# A nanobody against archaeal Rpo6

The target was the archaeal DNA-directed RNA polymerase subunit Rpo6: MKIGPPWLTRFERARIIGIRALQISLGAPVLIQVSEELSDPITIAEKELELGLLPIIVVRWTPEGKIQEIPIKYLKLRPQL

The starting nanobody, numbered sequentially along its chain, was: QVQLQESGGGLVQAGGSLRLSCAASGNIFGIVATGWYRQAPGKERELVAGISSIGRTLYADSVKGRFTISRDNAKNTVYLQMNSLKPEDTAVYYCAVKKRLSPGSHSLKSYWGQGTQVTVSS

Folding the sequences together gives this model.
């Protein structure tokens, strides 16, 4: 990792969940089993992320314009409080 | 409930631009996402672009870099700016909103516009 910490930041996590929830809201197939209790797009997206099912690339940059694309598989998930 | 009025479609030459509008009226509380979809003759309807209530966006790969979705909250209107249009973009374009009907509901109801034709000639 050249830019930023070796884990997914809370801001990156929120963006990933928001975008995935939007995809689900708009008709994308879900990656987990849903039920009446697990049908909210945000909750589904959170579960998909925690289970490591999302094939996402995280983009980071500095104010100097340095850019790194990091597949999410190289980033640790920190517990959320 | 929610009524959607689409506008801005028409005939345009390849390389040209159009801006589609989707104005929402009625009971707009609980809208969590708005999407633009398109359906060409003999093809399945496909998502083109979407925007969440907090402003996150997504695009189909076929339109990235050419189309931009945006929202004007004062007008309850979602726009699709379509630039660098290609004949392959020819379709009926539909907007849809995804709405939570009550605070306790986990499911979303979809409300669709009537569709607006976009035709791109070579």
């Amino acid at each position: 990792m050249k830019i930023g910490p070796p884990w997914l930041t809370r801001f990156e996590r929120a963006r990933i969940i928001g975008i995935r929830a939007l995809q689900i809201s708009l008709g994308a197939p879900v990656l987990i089993q849903v039920s009446e209790e697990l049908s909210d797009p945000i909750t589904i997206a959170e579960k998909e992320l925690e289970l490591g099912l999302l094939p996402i690339i995280v983009v980071r940059w500095t104010p100097e314009g340095k850019i790194q694309e990091i597949p999410i598989k190289y980033l640790k998930l920190r517990p959320q409080l | 409930q929610v009524q959607l009025q689409e506008s801005g479609g028409g005939l345009v030459q390849a390389g040209g631009s159009l801006r589609l509008s989707c104005a929402a009226s009625g009971n707009i509380f609980g809208i969590v996402a708005t999407g633009w979809y398109r359906q060409a003759p003999g093809k399945e309807r496909e998502l083109v672009a979407g925007i969440s209530s907090i402003g996150r966006t997504l695009y189909a790969d076929s339109v990235k870099g050419r189309f931009t979705i945006s929202r004007d909250n004062a007008k309850n209107t979602v726009y699709l700016q379509m630039n660098s249009l290609k004949p392959e973009d020819t379709a009926v374009y539909y907007c849809a909103v995804k709405k939570r009907l009550s605070p306790g509901s986990h499911s979303l109801k979809s409300y669709w516009g009537q569709g607006t034709q976009v035709t791109v000639s070579s």

All structures and outcomes here were computed from a structural model and, however plausible, have not been measured.

## Around target Leu22, Leu26 and Asp40

Carrying p.Thr34Phe + p.Gly50Tyr, the binder in the first trial was predicted to bind worse than its parent, the best design so far. Thr34 in CDR1 had grazed target Leu26, and Gly50 in CDR2 had grazed target Leu22 and Leu26. The variant could not be placed reliably. Either aromatic ring may have crowded the target's leucines, and the starting design remained the parent.

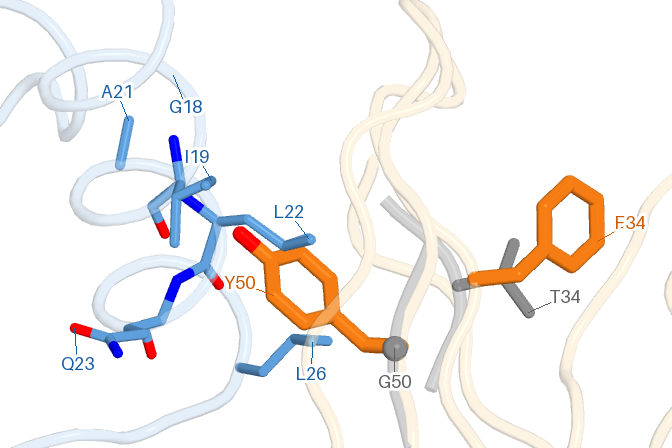
The p.Thr34Phe + p.Gly50Tyr variant is laid onto the parent's pose near target Leu22 and Leu26, with old side chains gray, new ones orange and target residues blue. Dashes in these pictures mark polar contacts in a single prediction; some don't hold up in repeat predictions, and the text doesn't count them.

Engineered into the parent, p.Ser52Arg + p.Ser107Glu loosened predicted binding. Ser52 in CDR2 had rested against target Leu22, while Ser107 in CDR3 had only brushed target Ser39. No dependable pose emerged. A long, charged arginine may have been a poor partner for leucine, but the glutamate could also have contributed.

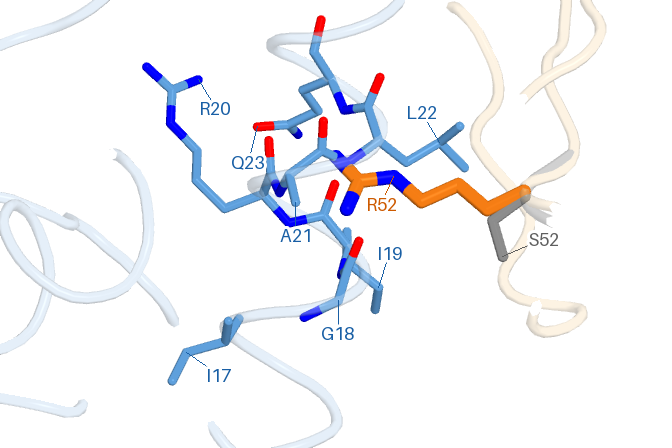
The p.Ser52Arg replacement is laid onto the parent's pose near target Gly18, Ala21 and Leu22.

With p.Ser52Phe + p.Lys98Gln, the complex was expected to form less readily than the parent's. The pair altered both Ser52, against target Leu22, and CDR3's Lys98, against target Leu26, and left the binding position uncertain. Phenylalanine may have been too bulky, or glutamine may have lacked the reach of lysine's hydrocarbon stem.

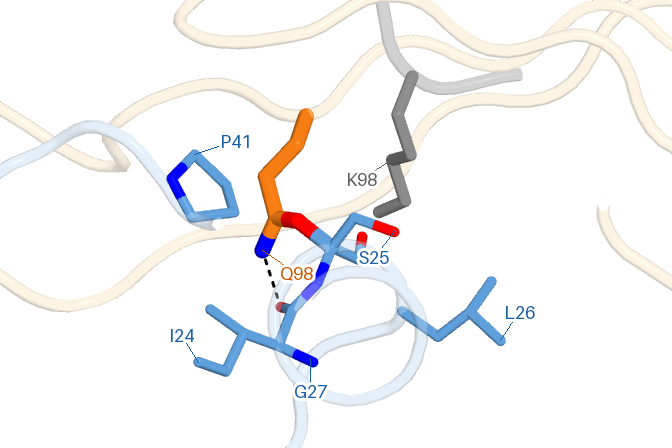
The p.Lys98Gln replacement is shown near target Ser25, Leu26 and Pro41.

Swapped into the parent, p.Arg100Gly impaired modelled binding. Arg100 in CDR3 had formed a salt bridge with target Asp40, and the variant had no trustworthy pose. Glycine removed the positive charge and added backbone flexibility, so the lost charge pair was a likely cause, though perhaps not the only one.

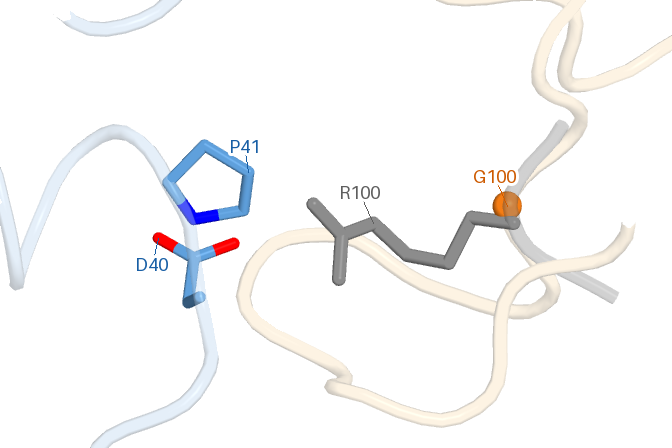
The p.Arg100Gly variant is laid onto the parent's pose near target Asp40 and Pro41.

## CDR2 along the target helix

Against the target, the p.Leu58Ile variant was predicted to perform better than the parent. Leu58 had lain against target Leu22 and Gln23; isoleucine kept those contacts and also reached target Ile19. Elsewhere, binder His106 gained a backbone-to-backbone hydrogen bond with target Asp40, while binder Arg56 lost its hydrogen bond to the backbone of target Ala14. Moving the branch point without changing size may have improved the hydrophobic fit. This variant became the parent.

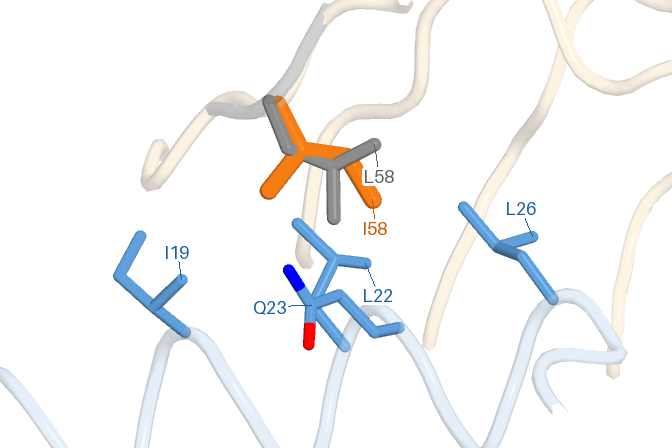
The p.Leu58Ile replacement is shown beside target Ile19, Leu22 and Gln23.

The p.Ser52Asn variant was expected to bind far less tightly than the parent. Serine had sat against target Leu22, whereas asparagine gave no credible pose. With a single, modest enlargement proving so costly, the site appeared to have little room to spare.

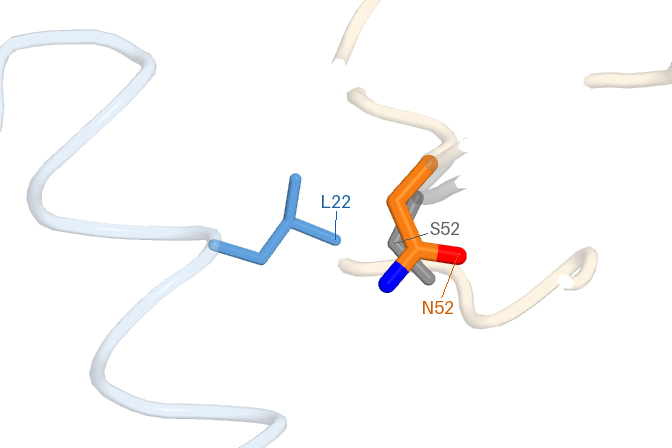
The p.Ser52Asn replacement is shown beside target Leu22.

Carrying p.Arg56Phe, the binder was predicted to bind better than the parent. Phenylalanine covered the same target residues as arginine had: Arg15, Gly18 and Ile19. Binder Ile58 lost its contact with target Ile19, so that contact was evidently dispensable. A flat ring plausibly suited the surface left open by the target's glycine. It also removed a positive charge that, in the starting design, had lain close to the like charge of target Arg15. Phe56 was carried forward.

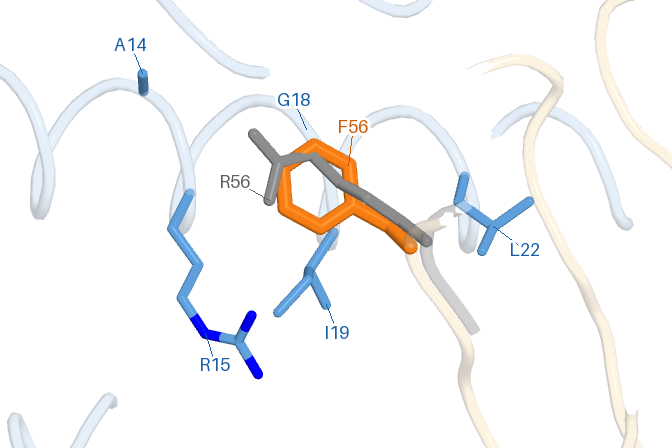
The p.Arg56Phe replacement is shown against target Arg15, Gly18 and Ile19.

## Near target Ser39 and Leu26

Engineered into the parent, p.Ser107Arg left predicted binding about the same. Ser107 had no consistent target contact in this parent, and arginine merely skimmed target Ser39. The position seemed peripheral enough to accept a long side chain without benefit, and the parent was kept.

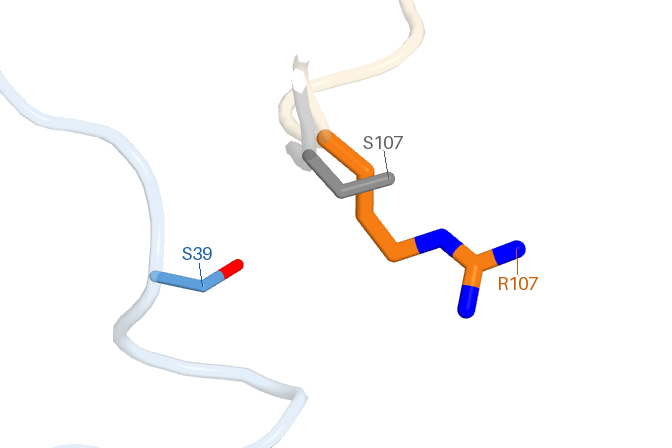
The p.Ser107Arg replacement is shown near target Ser39.

With p.Gly35Glu + p.Thr57Asn, the complex was expected to form far less readily than the parent's. Gly35 in CDR1 had lightly touched target Leu26, as Thr57 in CDR2 had target Leu22. The model found no convincing arrangement for the variant. Glutamate may have forced bulk and charge against a hydrophobic surface, though its effect could not be separated from the asparagine's.

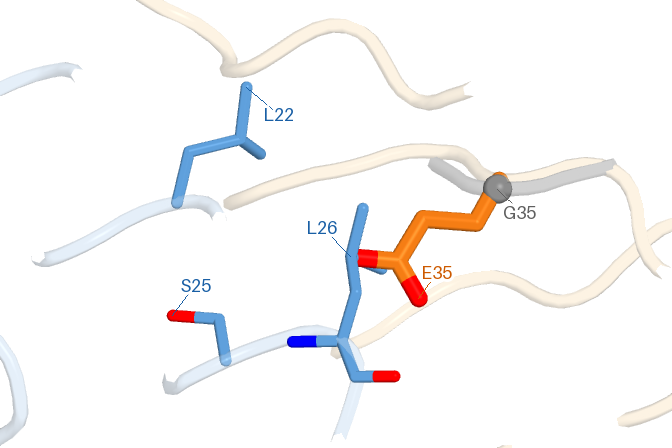
The p.Gly35Glu replacement is laid onto the parent's pose near target Leu22, Ser25 and Leu26.

Swapped into the parent, p.His106Gly + p.Ser107Arg boosted modelled binding. CDR3's His106 had made only glancing contact with target Glu36, Ser39, Asp40 and Pro41. Glycine stayed just within reach of the last three, while Arg107 brushed target Glu36 and Ser39. These faint contacts did not explain the gain. Since Arg107 alone had been neutral on the same parent, the glycine probably mattered, alone or through the pairing, perhaps by letting the loop settle more easily. Both replacements entered the parent.

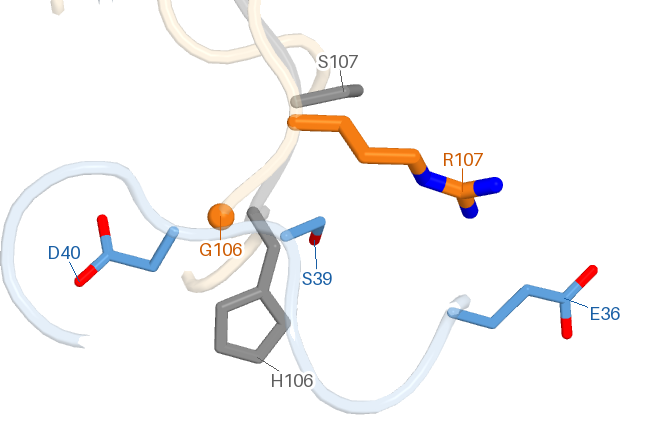
The p.His106Gly + p.Ser107Arg replacements are shown near target Glu36, Ser39 and Asp40.

## Around target Leu22 and Ser25

Against the target, the p.Ser52Met variant was predicted to perform far worse than the parent. Methionine kept serine's contact with target Leu22 and added target Ala21, so lost contact was not the explanation. Every replacement tried here, whether charged, polar or hydrophobic, was larger than serine, which suggested that size was the limit.

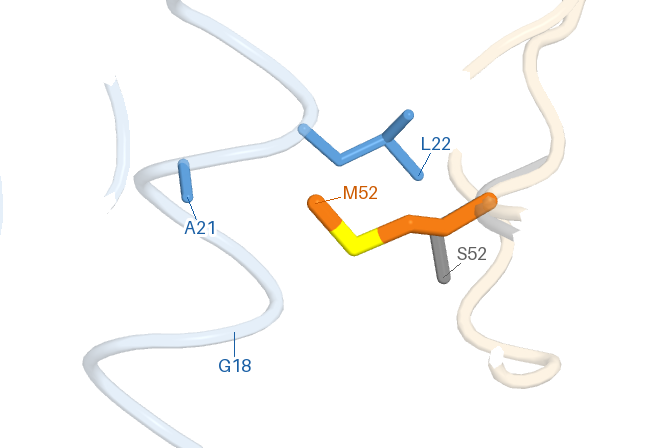
The p.Ser52Met replacement is shown beside target Gly18, Ala21 and Leu22.

The p.Ile58Phe + p.Leu108Thr variant was expected to bind much less tightly than the parent. Ile58 had nestled against target Leu22 and Gln23, and CDR3's Leu108 against target Ser25 and Pro41. The variant's position could not be established. The ring may have overfilled one site, the shorter threonine may have underfilled the other, or both.

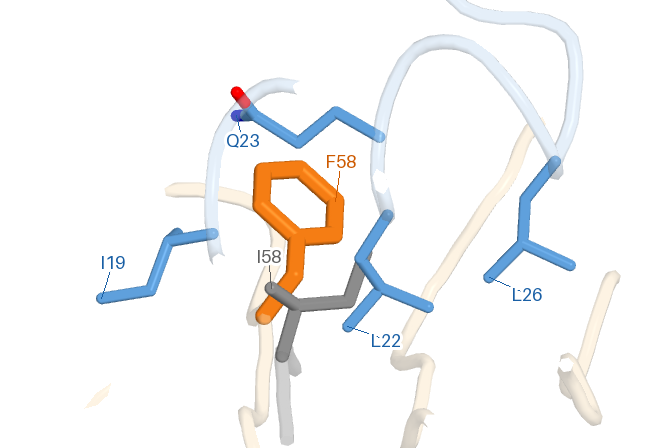
The p.Ile58Phe replacement is shown near target Ile19, Leu22, Gln23 and Leu26.

Carrying p.Leu108Ser, the binder was predicted to bind worse than the parent. Unlike leucine, serine held no steady contact with target Ser25 or Pro41, and binder Lys98 also lost its packing against target Leu26. Leucine's nonpolar bulk may therefore have both filled this space and supported nearby CDR3 contacts.

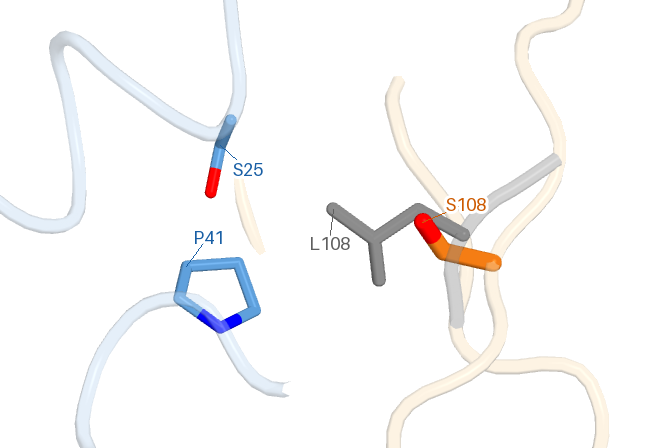
The p.Leu108Ser replacement is shown near target Ser25 and Pro41.

Engineered into the parent, p.Gly50Arg + p.Phe56Tyr greatly loosened predicted binding. Gly50 had just reached target Leu22 and Leu26, while Phe56 had covered target Arg15, Gly18 and Ile19. No reliable pose resulted. Crowding by arginine was plausible, echoing the earlier pair with tyrosine at position 50, but neither trial isolated that position, and the new hydroxyl at 56 could also have interfered.

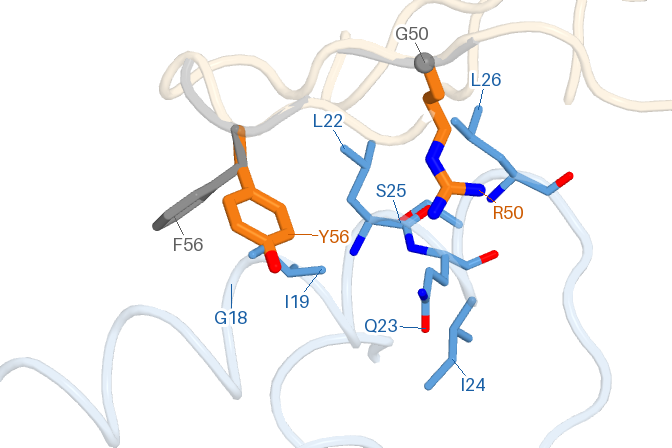
The p.Gly50Arg + p.Phe56Tyr variant is laid onto the parent's pose near target Gly18, Ile19, Leu22 and Leu26.

## From target Leu26 to Pro41

With p.Gly35Leu, the complex was expected to form far less readily than the parent's. Glycine had made marginal contact with target Leu26, and leucine left the pose unresolved. Both a hydrophobic side chain and the earlier acidic one had now fared badly, suggesting that glycine's value lay in the space it left.

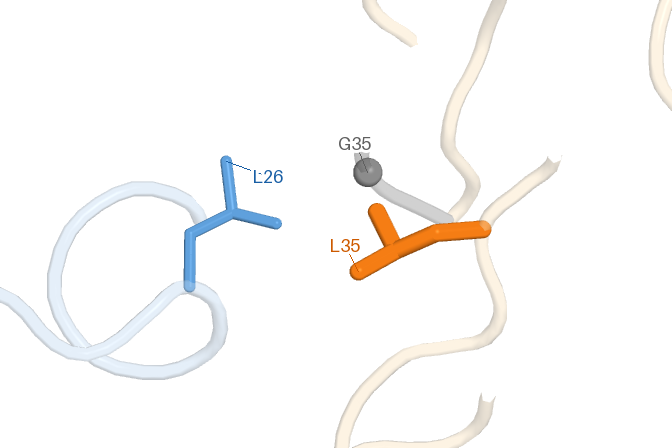
The p.Gly35Leu replacement is shown near target Leu26.

Swapped into the parent, p.Leu108Val impaired modelled binding. Valine remained hydrophobic but, like serine, failed to maintain leucine's contacts with target Ser25 and Pro41. Since serine, threonine and valine were all shorter than leucine, reach appeared to be the missing property.

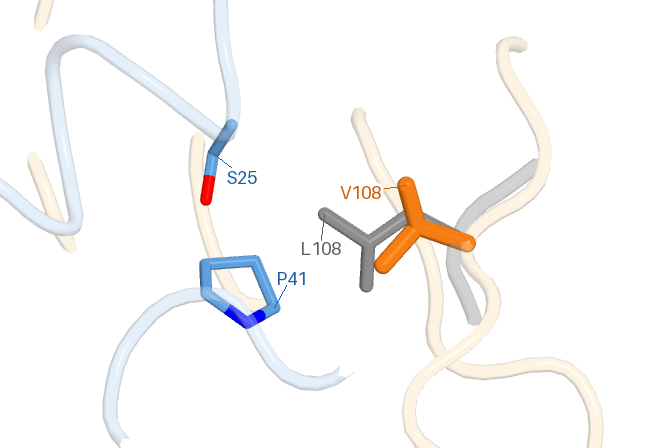
The p.Leu108Val replacement is shown near target Ser25 and Pro41.

Against the target, the p.Gly106Ile variant was predicted to perform worse than the parent. Isoleucine pressed against target Ser39 and Asp40, which glycine had only skirted, yet the closer contact did not help. A branched, nonpolar side chain may have restricted the loop or suited this polar patch poorly, consistent with the earlier gain when histidine gave way to glycine.

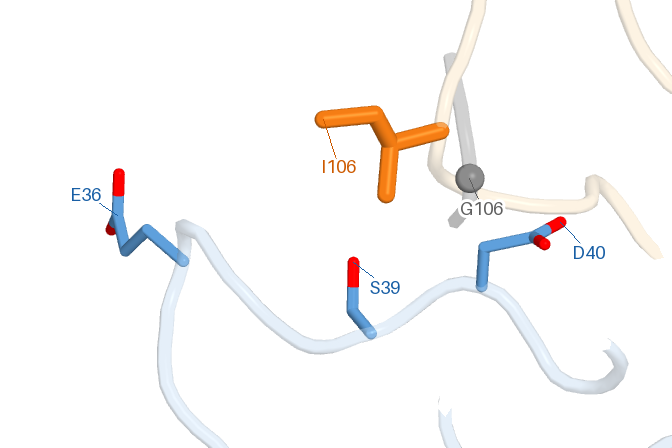
The p.Gly106Ile replacement is shown near target Glu36, Ser39 and Asp40.

The p.Ala33Met variant was expected to bind far less tightly than the parent. Ala33 in CDR1 had set its methyl group against target Leu26, and with methionine no secure pose was found. The longer side chain probably overfilled a space that alanine already fitted.

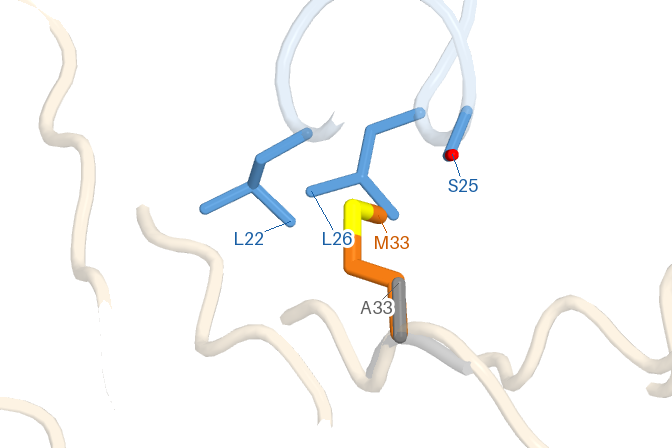
The p.Ala33Met variant is laid onto the parent's pose near target Leu22, Ser25 and Leu26.

## The whole interface

The best design carried p.Arg56Phe + p.Leu58Ile + p.His106Gly + p.Ser107Arg. It was predicted to bind far better than the starting nanobody, although confidence in its modelled interface was only moderate.

Its sequence was: QVQLQESGGGLVQAGGSLRLSCAASGNIFGIVATGWYRQAPGKERELVAGISSIGFTIYADSVKGRFTISRDNAKNTVYLQMNSLKPEDTAVYYCAVKKRLSPGSGRLKSYWGQGTQVTVSS

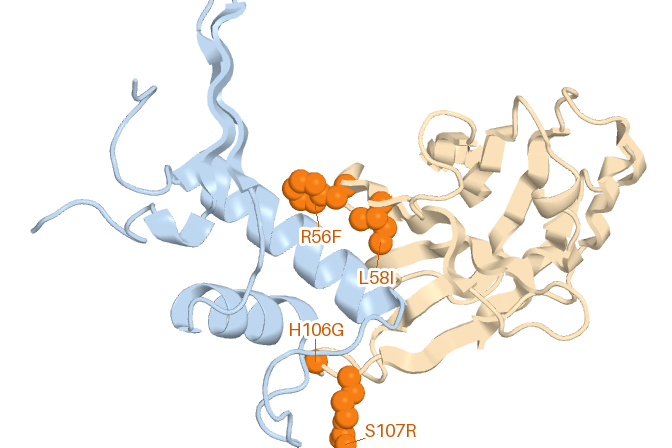
The final complex is shown with the target pale blue, the binder pale orange and the side chains that differ from the start as orange spheres.

The predictions favored a close, largely nonpolar fit along the target helix. On the binder, this meant an uncharged ring at 56 over target Arg15, Gly18 and Ile19, and isoleucine at 58 against target Leu22 and Gln23. Beside target Leu22 and Leu26, they favored small residues: Ala33, Gly35, Ser52 and, on evidence from paired replacements only, Gly50. Framework Leu47 also packed against target Leu26, and Tyr37 hydrogen-bonded to its backbone, but neither was varied.

In CDR3, the predictions favored a positive Arg100 opposite target Asp40, a side chain with leucine's reach at 108 against target Ser25 and Pro41, and glycine at 106, alongside an Arg107 that did little on its own. Lys98 lay against target Ser25 and Leu26 but was never tested alone. The changes to avoid were enlarging the small residues facing the target's leucines, shortening Leu108, removing the Arg100 salt bridge and restoring bulk at 106.